# Reading the interface between a minibinder and a YdhG-like protein

The target is a bacterial YdhG-like domain-containing protein, or possibly one domain of it.

Target sequence: MLNYEVFKPEEQPTQAAMEAFMSPEIFALFAALDHDLQETYQIKPKFSYSNCAMNQNIWRGWNIKYQKSGRSFCTIYPQQDYFLALVPGTSFKVRNKENVKEVMLAVALRKEALQAKK

Starting binder, 63 residues long: SRAIRRELARTYREYLRVREERAELAVRLGAGGEIDDPDYHRMERRLDRMFNRLDSLLARLQQ

The site lies mainly along a helical stretch of the target, where nonpolar Leu105, Ala106 and Leu109 sit between Glu98 and Glu102 at one end and Glu112 at the other. Thr90 and Phe92 lie on a neighboring strand. The binder meets this surface with two helices. Below, residues numbered 90 or higher always belong to the target, and lower numbers to the binder.

All structures and binding effects here are computed, and would need experiments to confirm them.

## 1. Y12W/R19S

On the binder's first helix, Tyr12 rests against target Ala106 and Leu109, while Arg19 lies against Phe92 and forms a salt bridge with Glu102. How does Y12W/R19S look for binding?

Result: Poor; predicted binding deteriorates sharply, and the starting design stays. Trp12 adds contact with Phe92 and Leu105, but Ser19 only grazes Glu102. The lost salt bridge may outweigh the wider packing, though this design alone cannot separate the substitutions.

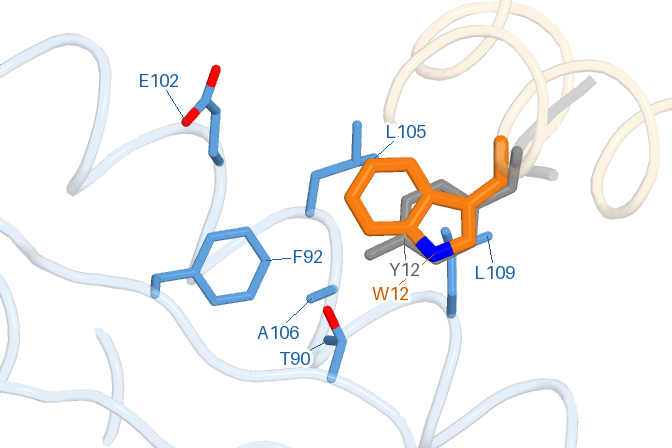
Y12W, with the old side chain gray, the new one orange, and target residues including Phe92, Leu105, Ala106 and Leu109 blue. These views use one predicted model apiece and draw its polar contacts as dashes; the text follows the consensus of the predictions, so the two can differ.

## 2. L54V

Leu54, on the binder's second helix, touches target Leu105. How would L54V change the binder's engagement with the target?

Result: It strengthens predicted engagement, giving a new best design so far. Val54 meets both Leu105 and Leu109. Binder Leu58 also gains Leu109, and Tyr12 trades Ala106 for Leu105. The shorter side chain may let the helices settle more snugly around the target's leucines.

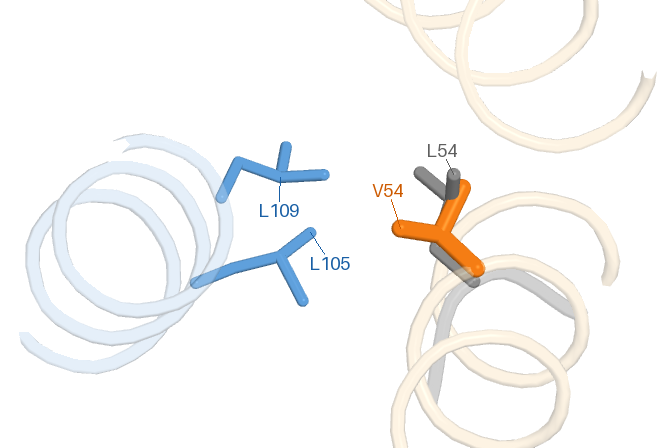
L54V beside target Leu105 and Leu109.

## 3. R19K

R19K keeps a positive charge where the binder's Arg19 meets Phe92 and pairs with Glu102. Claim: this variant and the best design so far bind about equally. True or false?

Result: False; the variant is predicted to bind far worse and is set aside. No reliable bound arrangement emerges. Charge alone seems insufficient, perhaps because lysine lacks arginine's reach and its flat, hydrogen-bonding guanidinium group.

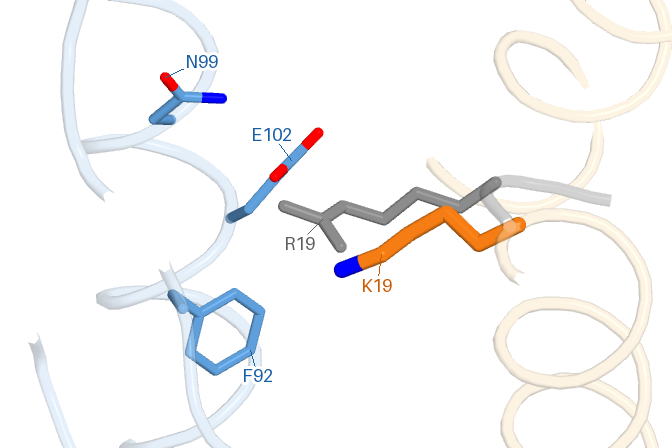
R19K with target Phe92, Asn99 and Glu102.

## 4. R19N

R19N puts a neutral amide in place of the same arginine, next to target Phe92 and Glu102. What are the prospects for binding?

Result: Poor; computed binding falls steeply, so Arg19 stays. The variant cannot be placed on the target with confidence. Asparagine can donate hydrogen bonds, but it cannot form a salt bridge and is probably too short here.

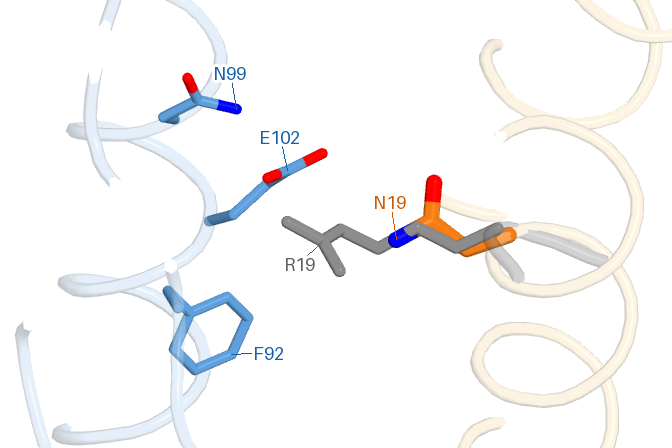
R19N, overlaid on the earlier design's pose, with target Phe92, Asn99 and Glu102.

## 5. L8W

Leu8, on the binder's first helix, leans on target Leu109. What would L8W do to engagement?

Result: It greatly weakens predicted engagement, and Leu8 is retained. The binding position becomes uncertain, leaving no contacts to interpret. One possibility is that the bulky indole ring does not fit a space that accommodates leucine.

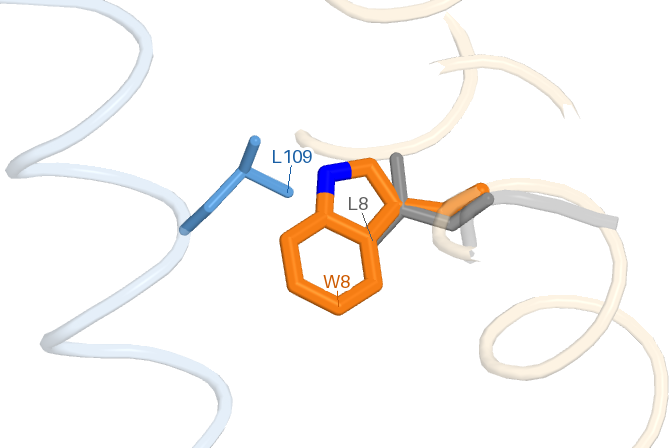
L8W, overlaid on the earlier design's pose, with target Leu109.

## 6. V27A

Val27, on the binder's first helix, makes no consistent contact with the target. Claim: the V27A variant binds about as well as the best design so far. True or false?

Result: False; it is expected to bind worse, and Val27 stays. Ala27 makes no consistent contact either, so the interface does not explain the loss.

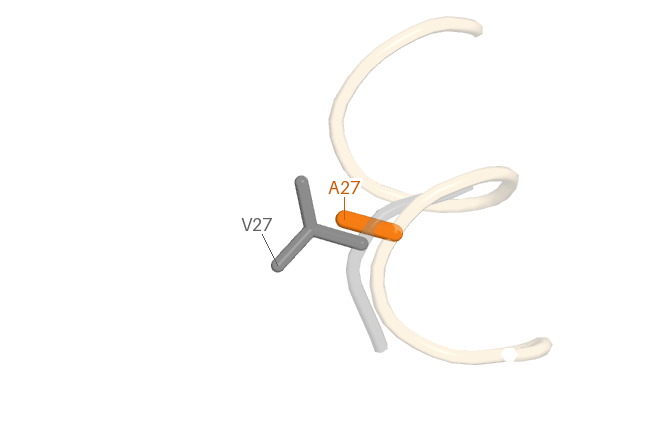
V27A, with no target residue near enough to be drawn.

## 7. R19S

R19S now comes alone, replacing the binder arginine that touches Phe92 and Glu102 with a small polar residue. How does this look for binding?

Result: Poor; modelled binding is far weaker, with no dependable placement on the target, and the substitution is dropped. Serine presumably cannot span the gap that arginine crosses. This makes R19S a plausible cause of the loss in design 1.

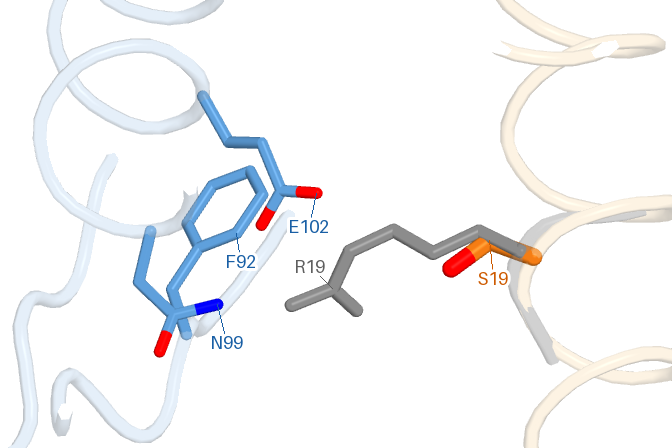
R19S, overlaid on the earlier design's pose, with target Phe92, Asn99 and Glu102.

## 8. Y12W

With Val54 in place, the binder's Tyr12 touches target Leu105 and Leu109. How would Y12W alone change engagement?

Result: It strengthens predicted engagement and is carried forward. Trp12 keeps both leucines and adds Phe92 and Ala106. Binder Leu16 now meets Phe92, and Tyr15 and Phe51 press against Glu102, although Arg22 loses its salt bridge to that glutamate.

The larger ring probably joins the target's strand and helix into one buried patch. Design 1 contains this same substitution, so a poor pair can conceal a useful member.

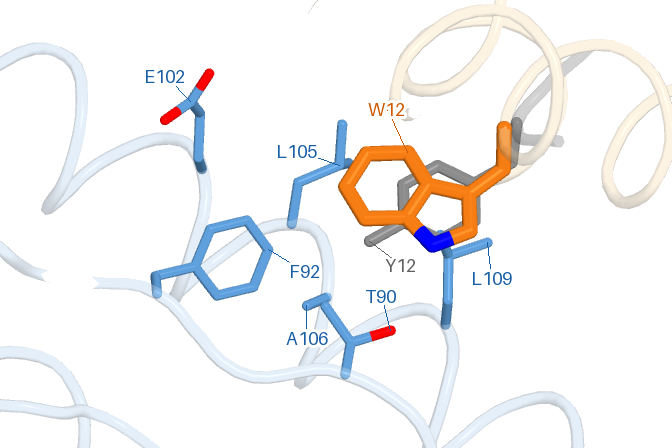
Y12W among target residues including Phe92, Leu105, Ala106 and Leu109.

## 9. L8I/D55V

The binder's Leu8 contacts target Leu109, while Asp55, on the second helix, only brushes Leu105. Claim: L8I/D55V and the best design so far bind about equally. True or false?

Result: False; the variant is predicted to bind better, and both substitutions are kept. Ile8 still meets Leu109, and Val55 now sits against Leu105. A nonpolar side chain plausibly suits that leucine better than a carboxylate does, but neither substitution is tested alone, so the credit belongs to the pair.

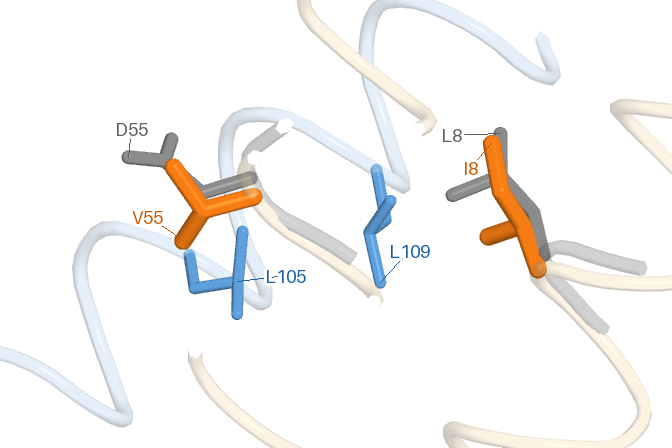
L8I/D55V with target Leu105 and Leu109.

## 10. W12F

The binder's Trp12 spans target Phe92, Leu105, Ala106 and Leu109. What is the outlook for binding with W12F?

Result: Poor; predicted binding deteriorates, and Trp12 stays. Phe12 holds the helical contacts but misses Phe92, and binder Leu16 loses a contact with Thr90. Since tyrosine also falls short of Phe92, tryptophan's advantage probably lies in reaching the strand.

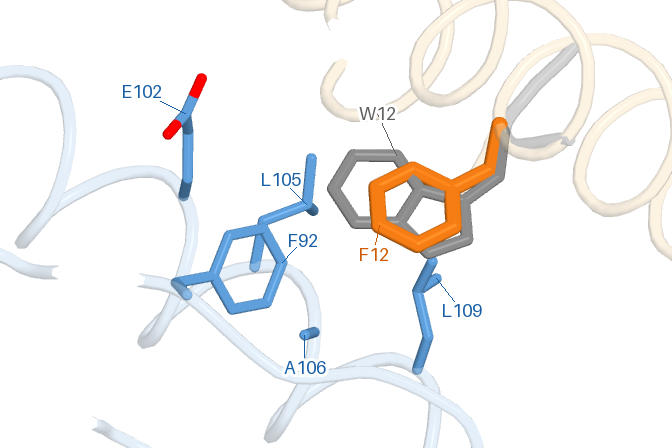
W12F with target Phe92, Glu102, Leu105, Ala106 and Leu109.

## 11. R19I

R19I places a branched, nonpolar side chain where the binder's Arg19 contacts Phe92 and Glu102. How would engagement respond?

Result: It weakens in the prediction, so Arg19 remains. Ile19 scarcely reaches Glu102 and no longer touches Phe92. The likely cost is the loss of both packing and charge pairing.

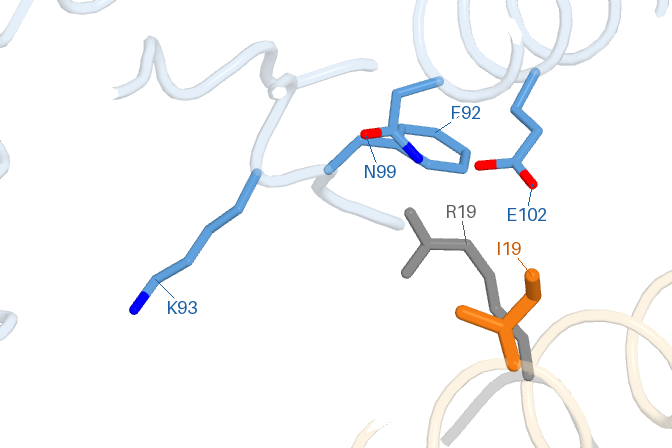
R19I with target Phe92, Lys93, Asn99 and Glu102.

## 12. L16I

Leu16, on the binder's first helix, lies against Thr90 and Phe92 of the target's strand. Claim: L16I leaves binding about where it is. True or false?

Result: True; the two designs are predicted to bind about equally, and Leu16 is kept. Ile16 touches Phe92 but gives up Thr90, which suggests that the threonine contact contributes little.

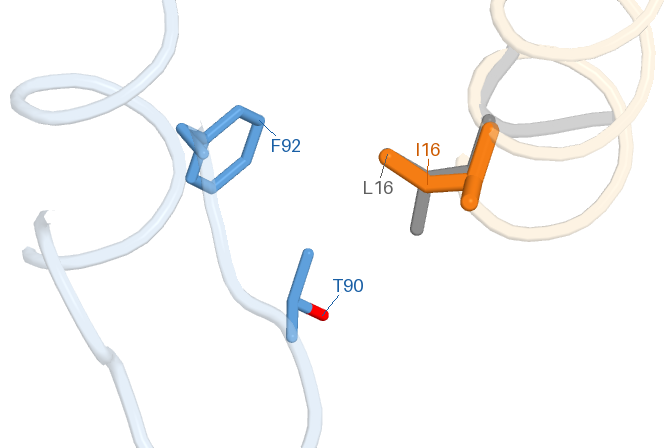
L16I beside target Thr90 and Phe92.

## 13. R19W

The binder's Arg19 combines contact with Phe92 and a salt bridge to Glu102. How does R19W, with its large aromatic ring, look for binding?

Result: Poor; computed binding drops greatly, and the variant is set aside. Trp19 touches Phe92 and hydrogen-bonds to Glu102, but the salt bridge is gone, as is the one from binder Arg22 to Glu98. A neutral hydrogen bond apparently cannot replace charge pairing on this acidic patch.

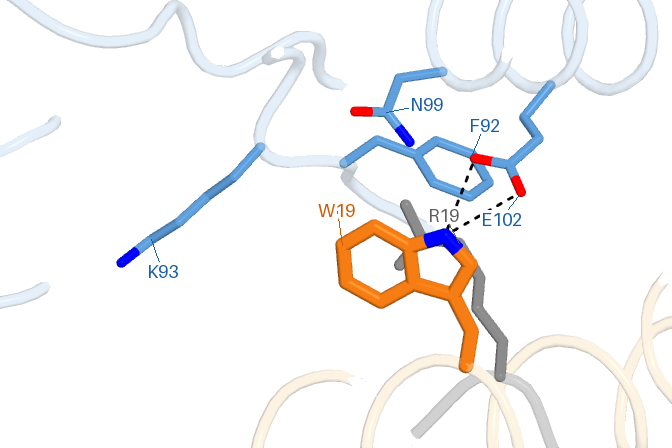
R19W near target Phe92, Lys93, Asn99 and Glu102.

## 14. Y15H

Tyr15, on the binder's first helix, rests against target Glu102 and hydrogen-bonds to it. How would Y15H change engagement?

Result: It weakens modelled engagement, and Tyr15 stays. His15 preserves the hydrogen bond but loses the packing. Tyrosine's larger ring therefore seems to contribute alongside its hydroxyl.

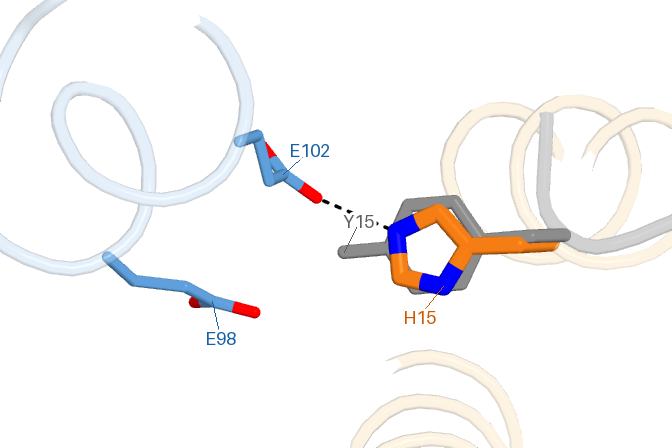
Y15H with target Glu98 and Glu102.

## 15. Y15D

Y15D exchanges that same binder tyrosine, a partner of Glu102, for aspartate. Claim: the variant and the best design so far bind about equally. True or false?

Result: False; predicted binding is far worse, no trustworthy complex emerges, and Tyr15 is retained. Aspartate removes the ring and brings negative charge toward target Glu98 and Glu102, probably adding repulsion to the lost packing.

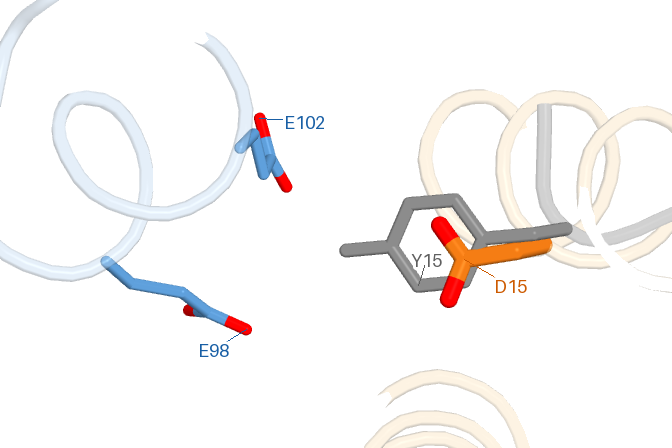
Y15D, overlaid on the earlier design's pose, with target Glu98 and Glu102.

## 16. R19F

R19F sets a phenyl ring where the binder's Arg19 meets aromatic Phe92 and acidic Glu102. How does binding fare?

Result: Poorly; it is predicted to deteriorate sharply, and Arg19 stays. Phe19 lies against Glu102 without engaging Phe92. A nonpolar ring is probably a poor neighbor for the carboxylate, shielding it from water while offering no opposite charge.

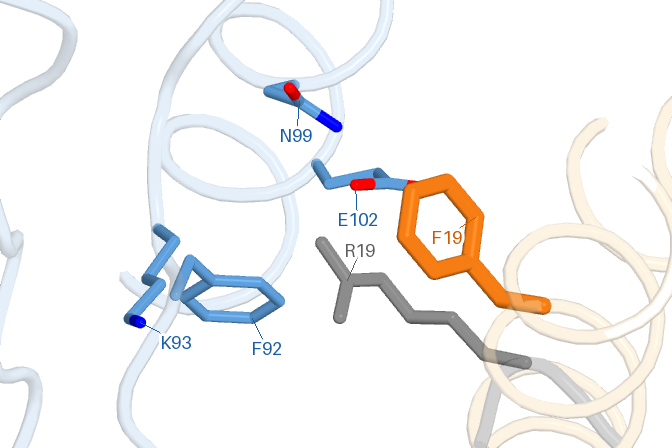
R19F with target Phe92, Lys93, Asn99 and Glu102.

## 17. I8Y/V54M

From separate binder helices, Ile8 touches target Leu109, and Val54 touches Leu105 and Leu109. What would I8Y/V54M do to engagement?

Result: It greatly weakens predicted engagement, and neither substitution is kept. The bound arrangement is too uncertain to read. Crowding around Leu109 would fit the earlier preference for smaller side chains at both positions, but either substitution, or both, could be responsible.

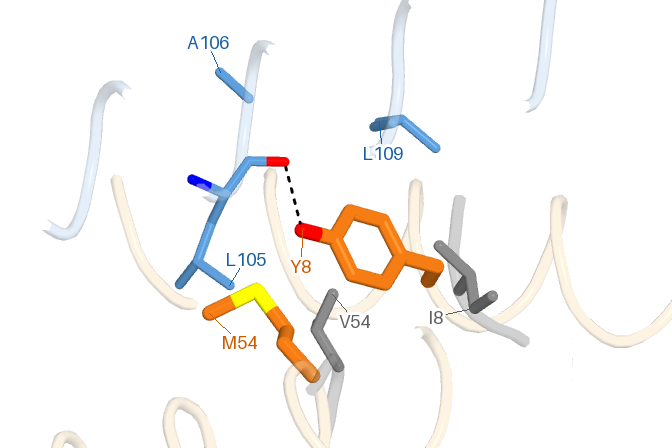
I8Y/V54M with target Leu105, Ala106 and Leu109.

## 18. I35P

Ile35 sits in the loop between the binder's helices and has no lasting contact with the target. Claim: the I35P variant binds about as well as the best design so far. True or false?

Result: True; computed binding is about equal, and Ile35 stays. Pro35 likewise makes no lasting contact, and the loop presumably tolerates its restricted backbone.

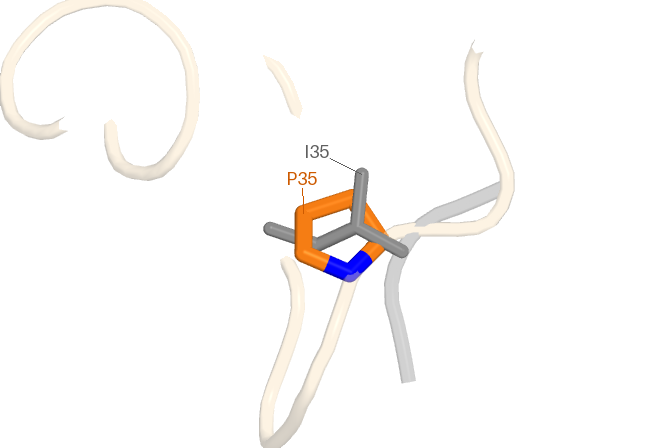
I35P, with no target residue close enough to show.

## 19. L25A

Leu25, on the binder's first helix, makes no consistent contact with the target. How does L25A look for binding?

Result: Unremarkable, with predicted binding essentially unchanged, so Leu25 stays. Ala25 also remains outside the interface. The contacts do not explain why alanine is tolerated here but costly at position 27.

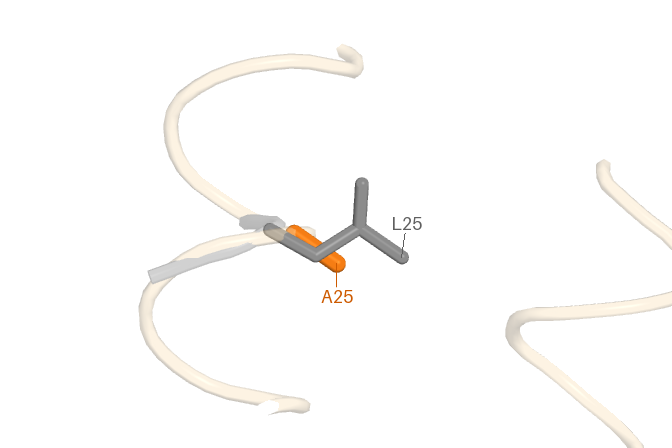
L25A, with no target residue near enough to appear.

## What this target wants from a binder

The best design overall is design 9, which carries L8I/Y12W/L54V/D55V. Its interface is modelled with confidence, and it is predicted to bind far better than the start.

Final sequence: SRAIRREIARTWREYLRVREERAELAVRLGAGGEIDDPDYHRMERRLDRMFNRVVSLLARLQQ

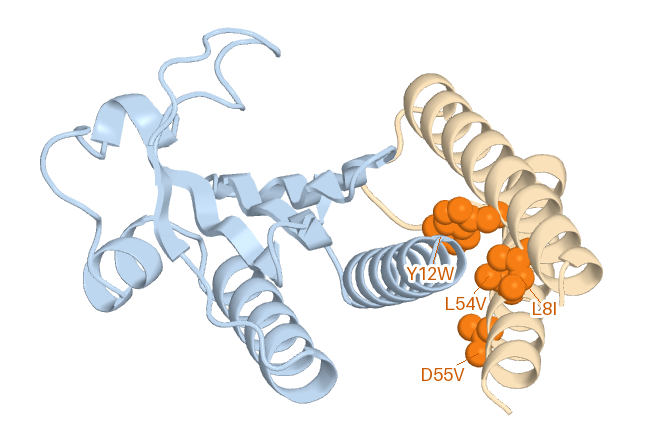
The final complex, with the target pale blue, the binder pale orange, and the side chains of L8I/Y12W/L54V/D55V as orange spheres.

The predictions favor a closely fitted nonpolar surface over target Leu105 and Leu109. Tryptophan is preferred at binder position 12, where it also reaches Phe92, and either leucine or isoleucine serves beside it at 16. Compact, branched side chains suit the surrounding positions: valine at 54, and isoleucine at 8 together with valine at 55. Binder Phe51 and Leu58 complete this surface, while Arg5 and Arg22 pair with target Glu112 and Glu98, respectively, though none of these residues is varied.

At target Glu102, the predictions favor side chains that combine packing with a polar bond: tyrosine at binder position 15 and, above all, arginine at 19, where every replacement tried does worse, even lysine.

They argue against giving up Arg19, placing an acid at 15, shrinking the ring at 12 or putting a bulky aromatic at 8. Away from the interface, I35P and L25A appear tolerated, but the predicted cost of V27A shows that a residue can matter without steadily touching the target.